# Tuning a helical minibinder against TsaE

The starting design is a 74-residue, three-helix minibinder that lays its first and third helices against the tRNA threonylcarbamoyladenosine biosynthesis protein TsaE from the Parcubacteria group. Every structure and binding outcome here comes from computation, not experiment.

Target sequence: MKIKSASLIETRRAVRAALQRGVGNKKGNGAVVFALSGPLGAGKTTFVKIAARELKARGKVKSPTFVLIRKHIIPRSGRVVIHIDAYRIEKESEFVKIGFRDIVKDDRNIVFVEWPEKIKKLIPKNAVKITFAYGPAKNERIINIK

Starting binder sequence: MTKEEFIKKADKIIERALDAFIENDDLEAELALLEELKALVDAYDGDEELKAEAYDLIYEHQELTLEQMKEEAQ

Backbone model:
Amino acid sequence: MKIKSASLIETRRAVRAALQRGVGNKKGNGAVVFALSGPLGAGKTTFVKIAARELKARGKVKSPTFVLIRKHIIPRSGRVVIHIDAYRIEKESEFVKIGFRDIVKDDRNIVFVEWPEKIKKLIPKNAVKITFAYGPAKNERIINIK
Amino acid sequence: MTKEEFIKKADKIIERALDAFIENDDLEAELALLEELKALVDAYDGDEELKAEAYDLIYEHQELTLEQMKEEAQ
Repeated sequence: MKIKSASLIETRRAVRAALQRGVGNKKGNGAVVFALSGPLGAGKTTFVKIAARELKARGKVKSPTFVLIRKHIIPRSGRVVIHIDAYRIEKESEFVKIGFRDIVKDDRNIVFVEWPEKIKKLIPKNAVKITFAYGPAKNERIINIK
Repeated sequence: MTKEEFIKKADKIIERALDAFIENDDLEAELALLEELKALVDAYDGDEELKAEAYDLIYEHQELTLEQMKEEAQ
């Protein structure tokens, strides 16, 4: 499914489609995982923020040691949105040390991973894959939900 | 205003509203920013399909936040 977007209003369409595919159609155990690929500045982070809002996730746990991981709770549901940016990771073992395997095994978690190619072997096979590309026009993005 | 000017202003308000809700846990600030966004959409005399999508965003996020405020108040 391909969506052209030149605004955050239009990006929300792609977010809702992704959430329906991952959260709305969840099958099996473990976290729902979204793998977000695309160049720097292509809108991956804002996509996650819109998704967190749509899920009613708010409040954050800050950790100076793990600036790569942001958590937002969904009140009264027991669920957690986890936003991970793997851009600066040099080795997958760094993500194993911070407990990534436990994160993706926990069915309370809804996980968004930016730069999933950096930790490709750790990404669950059933992850919802989303690719971002610049479009031909200024500020245009092509968001493909696979 | 032009479509490009509308989008630039709307995106800035949406980002502020997202941060108010997600990062700052400030439901009242988010609702105020959604009202600001509504006023901007009301004033925009252009792309009707984009306006309709903007109103849908505003309405849905207002409802979700008001529902959460109601649940917290019991």

At one end of the interface, binder Ile14, Leu50 and Ala54 gather around target Ile9. In the middle, binder Leu18, Phe21 and Ile22 rest against the target helix carrying Arg53. Much of the site is positively charged, and acidic binder residues form salt bridges with target side chains including Arg12, Arg16, Lys49, Arg53 and Arg58.

Each trial mutates the best binder so far, called the parent sequence.

## Trial 1: Tryptophan in place of Ala10 and Leu27

The double tryptophan variant is predicted to bind worse than the parent sequence. Trp10 rests against target Ile9, which alanine only grazes, and Trp27 keeps leucine's contact with target Arg58. However, binder His61 loses its hydrogen bond to target Glu54, and some packing disappears elsewhere. The rings may disturb the fit, though neither can be blamed separately.

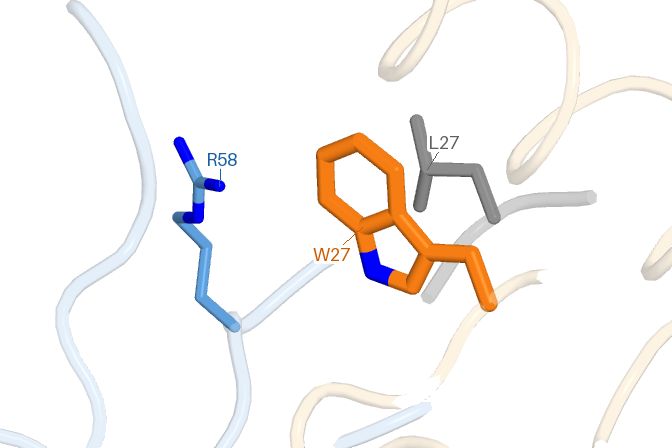
Tryptophan in place of Leu27 beside target Arg58, with the old side chain gray, the new one orange and the target blue. These views use one predicted model apiece and draw its polar contacts as dashes; a bond that most other predictions lack is treated as absent in the text.

## Trial 2: Methionine in place of Leu64

With methionine at position 64, the variant is predicted to bind more strongly than the parent sequence. Leucine on helix 3 contacts target Lys56, while methionine reaches Arg53 as well. Binder Gln68 also gains a hydrogen bond to the backbone of target Lys56. A flexible, unbranched side chain probably suits the hydrocarbon stems of these basic residues. Met64 is carried forward.

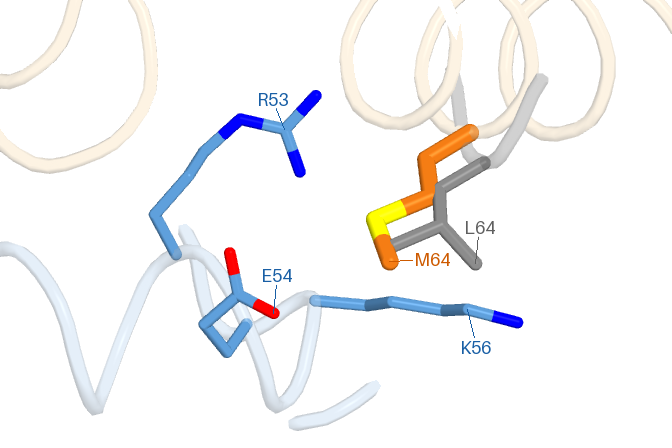
Methionine in place of Leu64, with target Arg53, Glu54 and Lys56.

## Trial 3: Tyrosine in place of Glu71

Predicted affinity stays about level with tyrosine at position 71. Near the end of helix 3, the ring keeps contact with target Arg76 but gives up the salt bridge. Binder Gln68 shifts a hydrogen bond from the target's Lys56 backbone to Arg76, which may compensate. Glu71 stays.

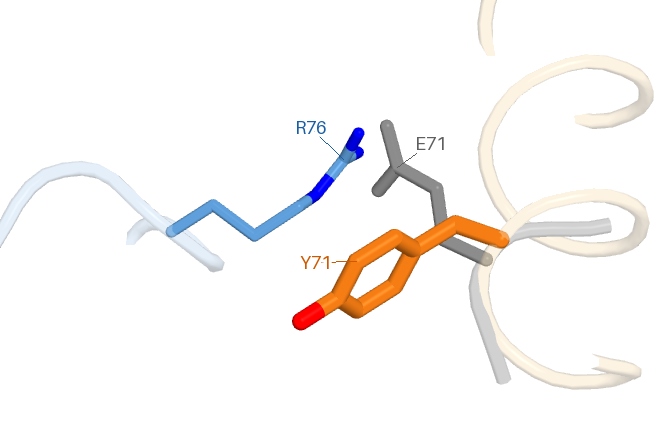
Tyrosine in place of Glu71, with target Arg76.

## Trial 4: Aspartate in place of Ile22, glutamate in place of Gln68

Think of this acidic pair as a predicted downgrade to binding. Ile22 nestles among target Lys49, Ala52, Arg53 and His72, with a backbone hydrogen bond to Gly59. Aspartate offers only a hydrogen bond to target His72. Glu68 forms salt bridges with target Arg58 and Arg76 but loses the bond to the Lys56 backbone. Lost nonpolar packing is a plausible cause, although the mutations are not separated.

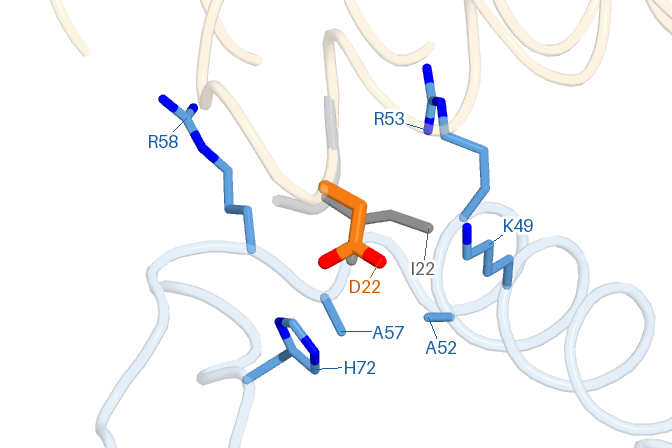
Aspartate in place of Ile22, with target Lys49, Ala52, Arg53, Ala57, Arg58 and His72.

## Trial 5: Tryptophan in place of Thr65

With tryptophan at position 65, the design ranks below the parent sequence in predicted binding. Threonine on helix 3 hydrogen-bonds to target Arg53, whereas the indole hardly meets it. The extra bulk seems to remove a useful polar contact without supplying packing in return.

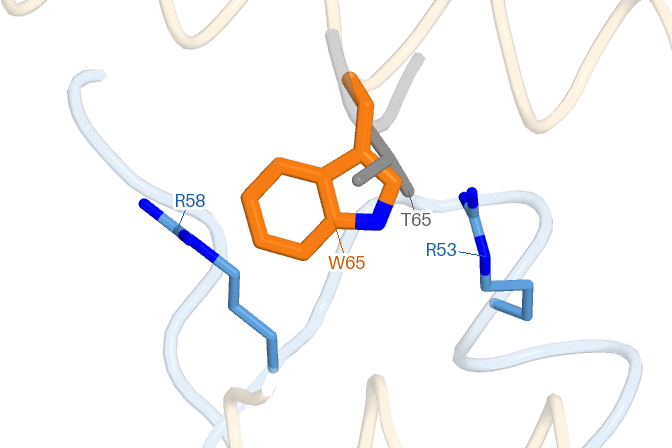
Tryptophan in place of Thr65, with target Arg53 and Arg58.

## Trial 6: Leucine in place of Glu71

For the Leu71 variant, modelled binding is essentially unchanged. Leucine lies against target Arg76 and makes a backbone hydrogen bond to it, but cannot form the salt bridge. Together with the tyrosine result, this suggests the charge here is dispensable. The mutation is not kept.

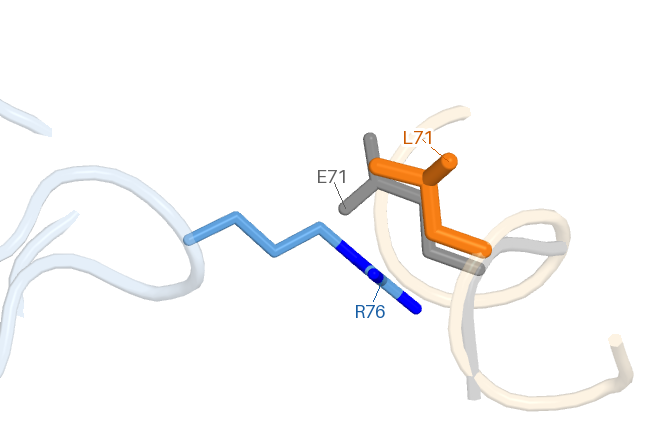
Leucine in place of Glu71, with target Arg76.

## Trial 7: Aspartate in place of Glu67

The Asp67 variant is expected to bind about as strongly as the parent sequence. In that parent, Glu67 on helix 3 only brushes target Lys56, and the shorter aspartate has no lasting target contact. There is apparently little to lose, and Glu67 remains.

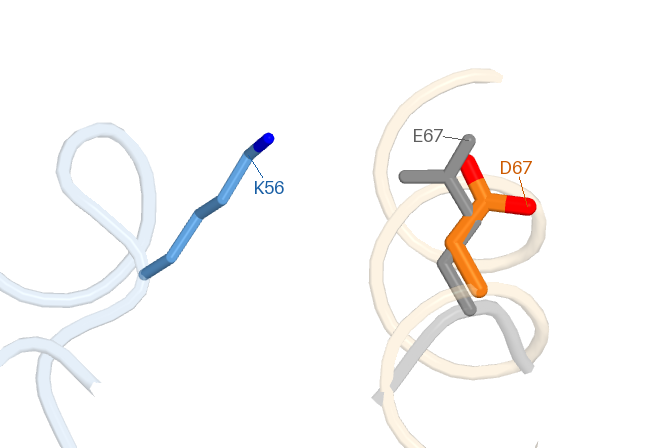
Aspartate in place of Glu67, with target Lys56.

## Trial 8: Methionine in place of Leu57, threonine in place of Glu60

Predicted affinity goes up with these helix 3 mutations. Met57 keeps leucine's contact with target Arg12. Glu60 forms salt bridges with target Arg12 and Arg16 but also sits near the target's negatively charged Glu54, while threonine merely skims Arg12.

Relief of that repulsion may outweigh the lost bridges, or methionine may fit the arginine better. The trial cannot tell these apart. Both mutations join Met64 in the parent sequence.

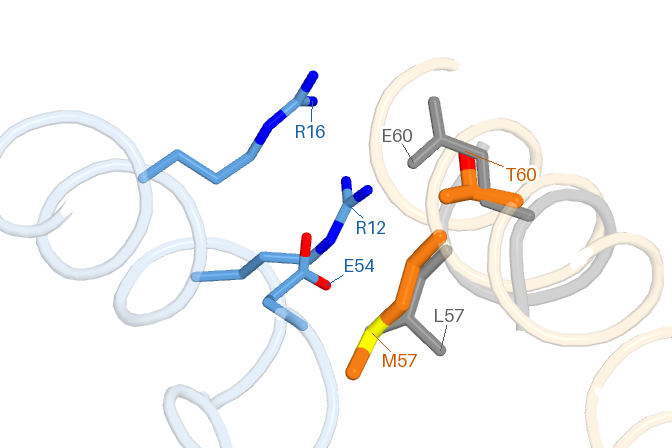
Threonine in place of Glu60 and methionine in place of Leu57, with target Arg12, Arg16 and Glu54.

## Trial 9: Tyrosine in place of Thr65

Tyrosine here amounts to a downgrade in predicted binding. Despite its hydroxyl, it does not reproduce threonine's hydrogen bond to target Arg53, probably because the ring holds that group too far out. Binder Gln68 also loses its hydrogen bonds to target Lys56 and Arg58.

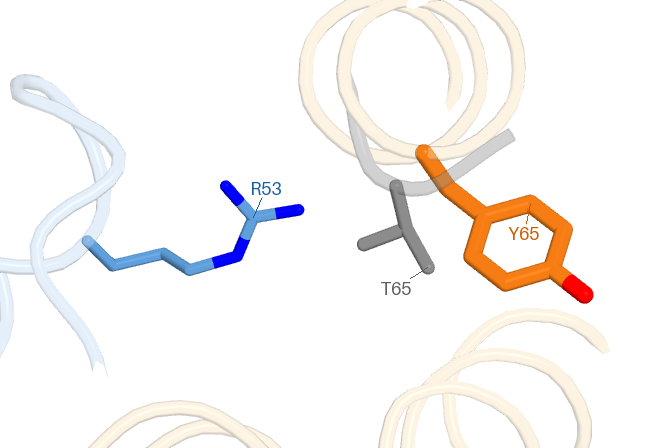
Tyrosine in place of Thr65, with target Arg53.

## Trial 10: Lysine in place of Thr65

With lysine at position 65, predicted binding falls far below that of the parent sequence. The hydrogen bond to target Arg53 goes again, along with binder Met64's contact with that arginine and binder Gln68's hydrogen bonds. Placing a positive charge beside arginine may explain why this loss is so large.

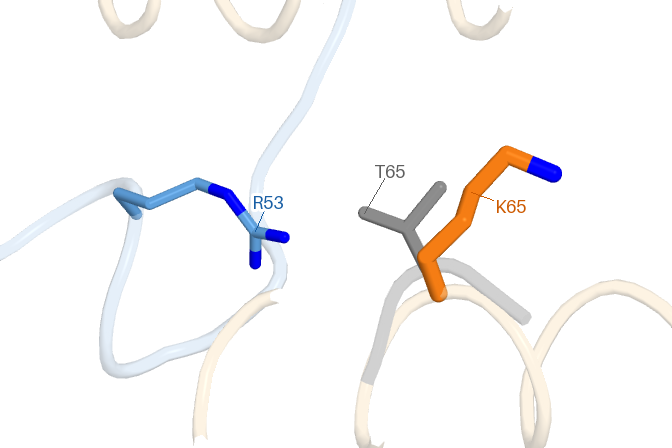
Lysine in place of Thr65, with target Arg53.

## Trial 11: Aspartate in place of Glu30

For the Asp30 variant, computed binding is about the same. The shorter acid on helix 2 still forms the salt bridge with target Arg53, so either length appears to deliver the charge. The parent sequence keeps Glu30.

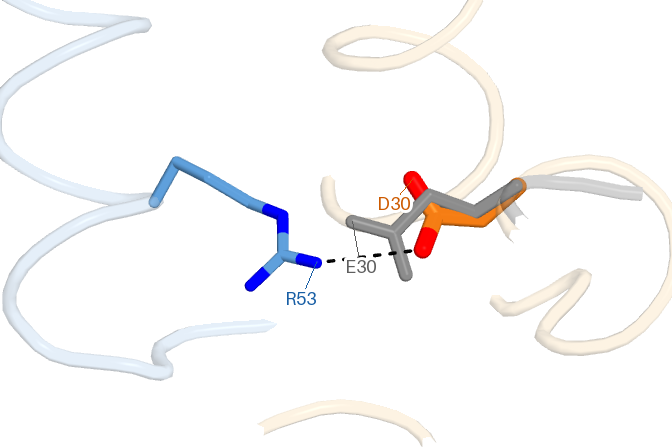
Aspartate in place of Glu30, with target Arg53.

## Trial 12: Tyrosine in place of Phe21

The Tyr21 variant is predicted to bind about as tightly as the parent sequence. Its ring stays against target Arg53 and Arg58, and it adds hydrogen bonds to the target backbone at Lys56 and Ala57. Next door, binder Ile22 loses contact with target Lys49, Arg53 and His72, which may cancel the gain. Phe21 stays.

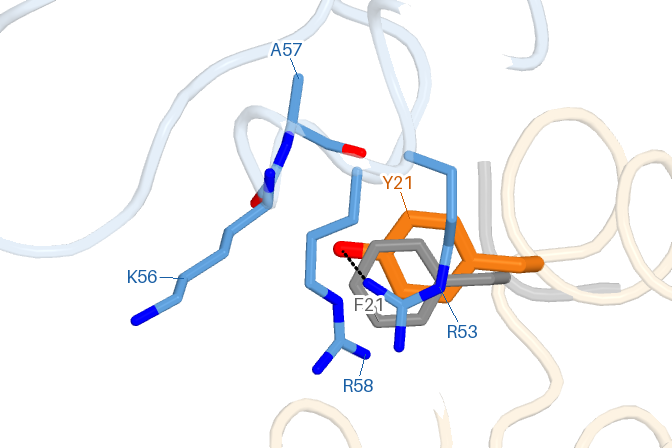
Tyrosine in place of Phe21, with target Arg53, Lys56, Ala57 and Arg58.

## Trial 13: Lysine in place of Leu50, tryptophan in place of Gln68

Predicted affinity drops sharply with this pair. Lys50 trades leucine's packing against target Ile9 and Glu10 for a salt bridge with Glu10. Trp68 leans on target Arg58 and Pro75 but loses glutamine's hydrogen bonds to Arg58 and the Lys56 backbone. Both ends of helix 3 change, and either or both could be responsible.

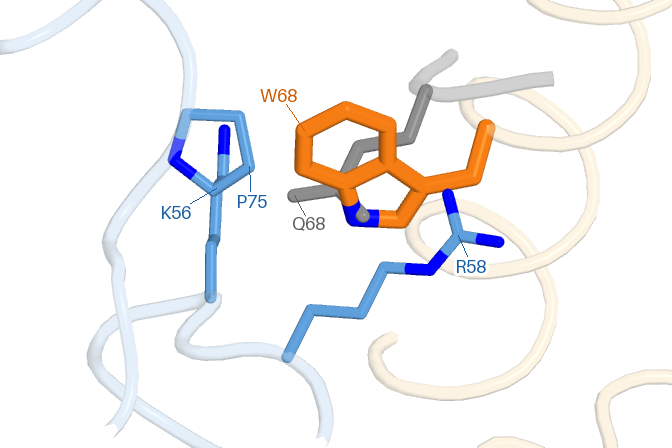
Tryptophan in place of Gln68, with target Lys56, Arg58 and Pro75.

## Trial 14: Tyrosine in place of Glu23

Think of tyrosine here as a neutral mutation for predicted binding. Glu23, at the end of helix 1, makes only glancing contact with target Arg70 and His72. Tyrosine lies against target Lys49, Lys60 and His72 and hydrogen-bonds to Arg70, while binder Ile22 loses touch with target Arg53. The contacts do not clearly explain the lack of benefit. Glu23 is retained.

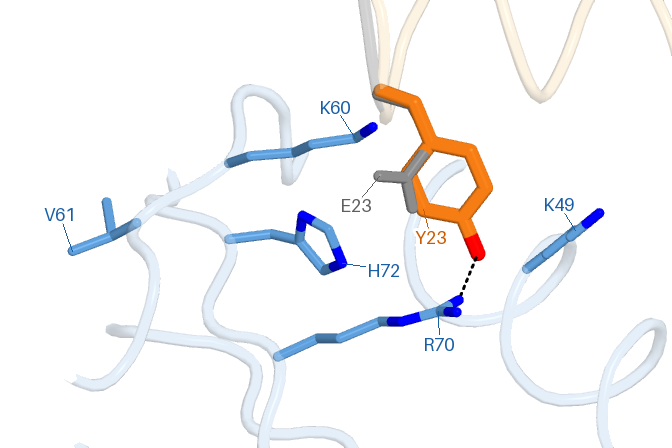
Tyrosine in place of Glu23, with target Lys49, Lys60, Val61, Arg70 and His72.

## Trial 15: Threonine in place of Leu27, aspartate in place of Leu50

With these polar replacements, the design is expected to rank below the parent sequence as a binder. Leu27 rests on target Arg58, and Leu50 on target Ile9 and Glu10, but neither replacement holds a stable contact. Lost packing probably contributes, and Asp50 may also be repelled by target Glu10. Their separate effects are unknown.

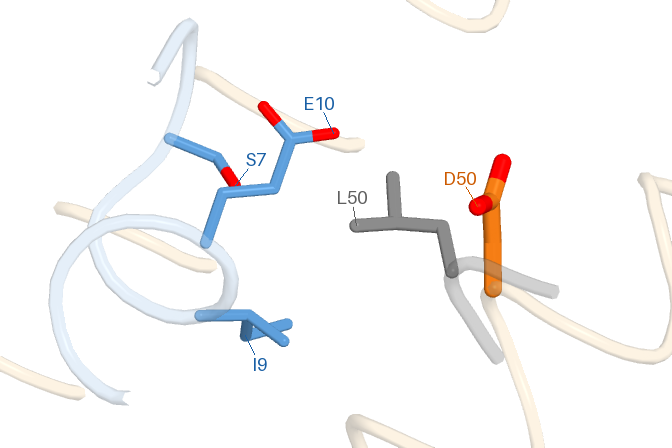
Aspartate in place of Leu50, with target Ser7, Ile9 and Glu10.

## Trial 16: Tryptophan in place of Ala54

For the Trp54 variant, modelled binding is worse. Like alanine, tryptophan touches target Ile9, and its helix 3 neighbours Glu53 and Met57 now do too. However, binder Phe6 and Ile14 lose their contact with that residue, suggesting that the ring crowds out helix 1.

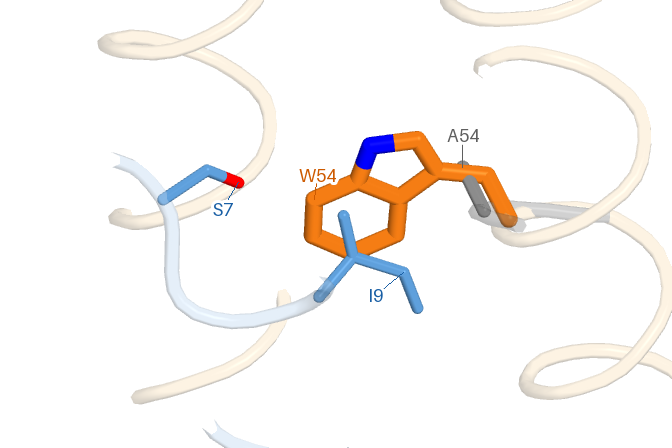
Tryptophan in place of Ala54, with target Ser7 and Ile9.

## Trial 17: Valine in place of Ile14

Predicted affinity is roughly flat with valine at position 14. The shorter side chain still meets target Leu8, but both it and binder Phe6 lose contact with target Ile9. Since these losses are tolerated here, they probably do not explain the Trp54 result by themselves. Ile14 stays.

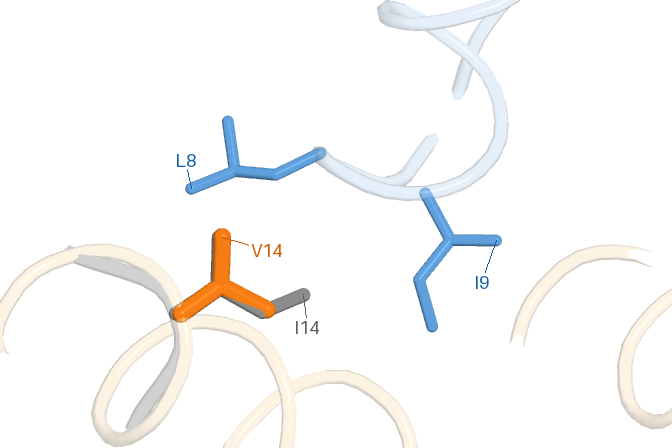
Valine in place of Ile14, with target Leu8 and Ile9.

## The final design

The best design has methionine in place of Leu57, threonine in place of Glu60 and methionine in place of Leu64. It is predicted to bind far better than the starting design, and its interface is modelled with confidence.

Final binder sequence: MTKEEFIKKADKIIERALDAFIENDDLEAELALLEELKALVDAYDGDEELKAEAYDMIYTHQEMTLEQMKEEAQ

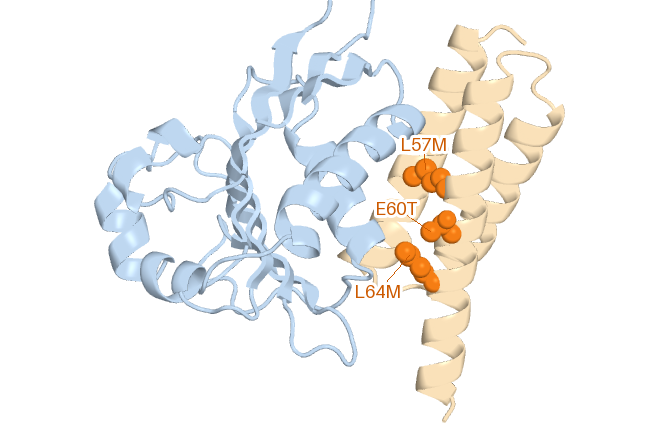
The final complex, with the target pale blue, the binder pale orange and side chains that differ from the start as orange spheres.

## What this target wants from a binder

The predictions favor surrounding target Arg53 with both nonpolar and polar partners. Binder Leu18, Phe21, Ile22, His61 and Met64 supply packing, an acid at position 30 supplies a salt bridge, and Thr65 supplies a hydrogen bond. The clearest single-mutation evidence supports flexible methionine at 64 and small, polar threonine at 65, where aromatic rings and especially lysine are best avoided.

Around target Ile9, the predictions favor alanine over tryptophan at binder position 54. Paired mutations suggest, less firmly, keeping aliphatic side chains at binder positions 22, 27 and 50 and hydrogen-bonding glutamine at 68, and combining Met57 with Thr60. Binder positions 23, 67 and 71 tolerate the replacements tried, as do 14, 21 and 30 with conservative swaps.

Although the site is rich in arginine and lysine, extra salt bridges do not reliably improve predicted binding. The favored designs cover the stems of those side chains, preserve nearby hydrogen bonds and avoid placing like charges beside target Arg53 or Glu54.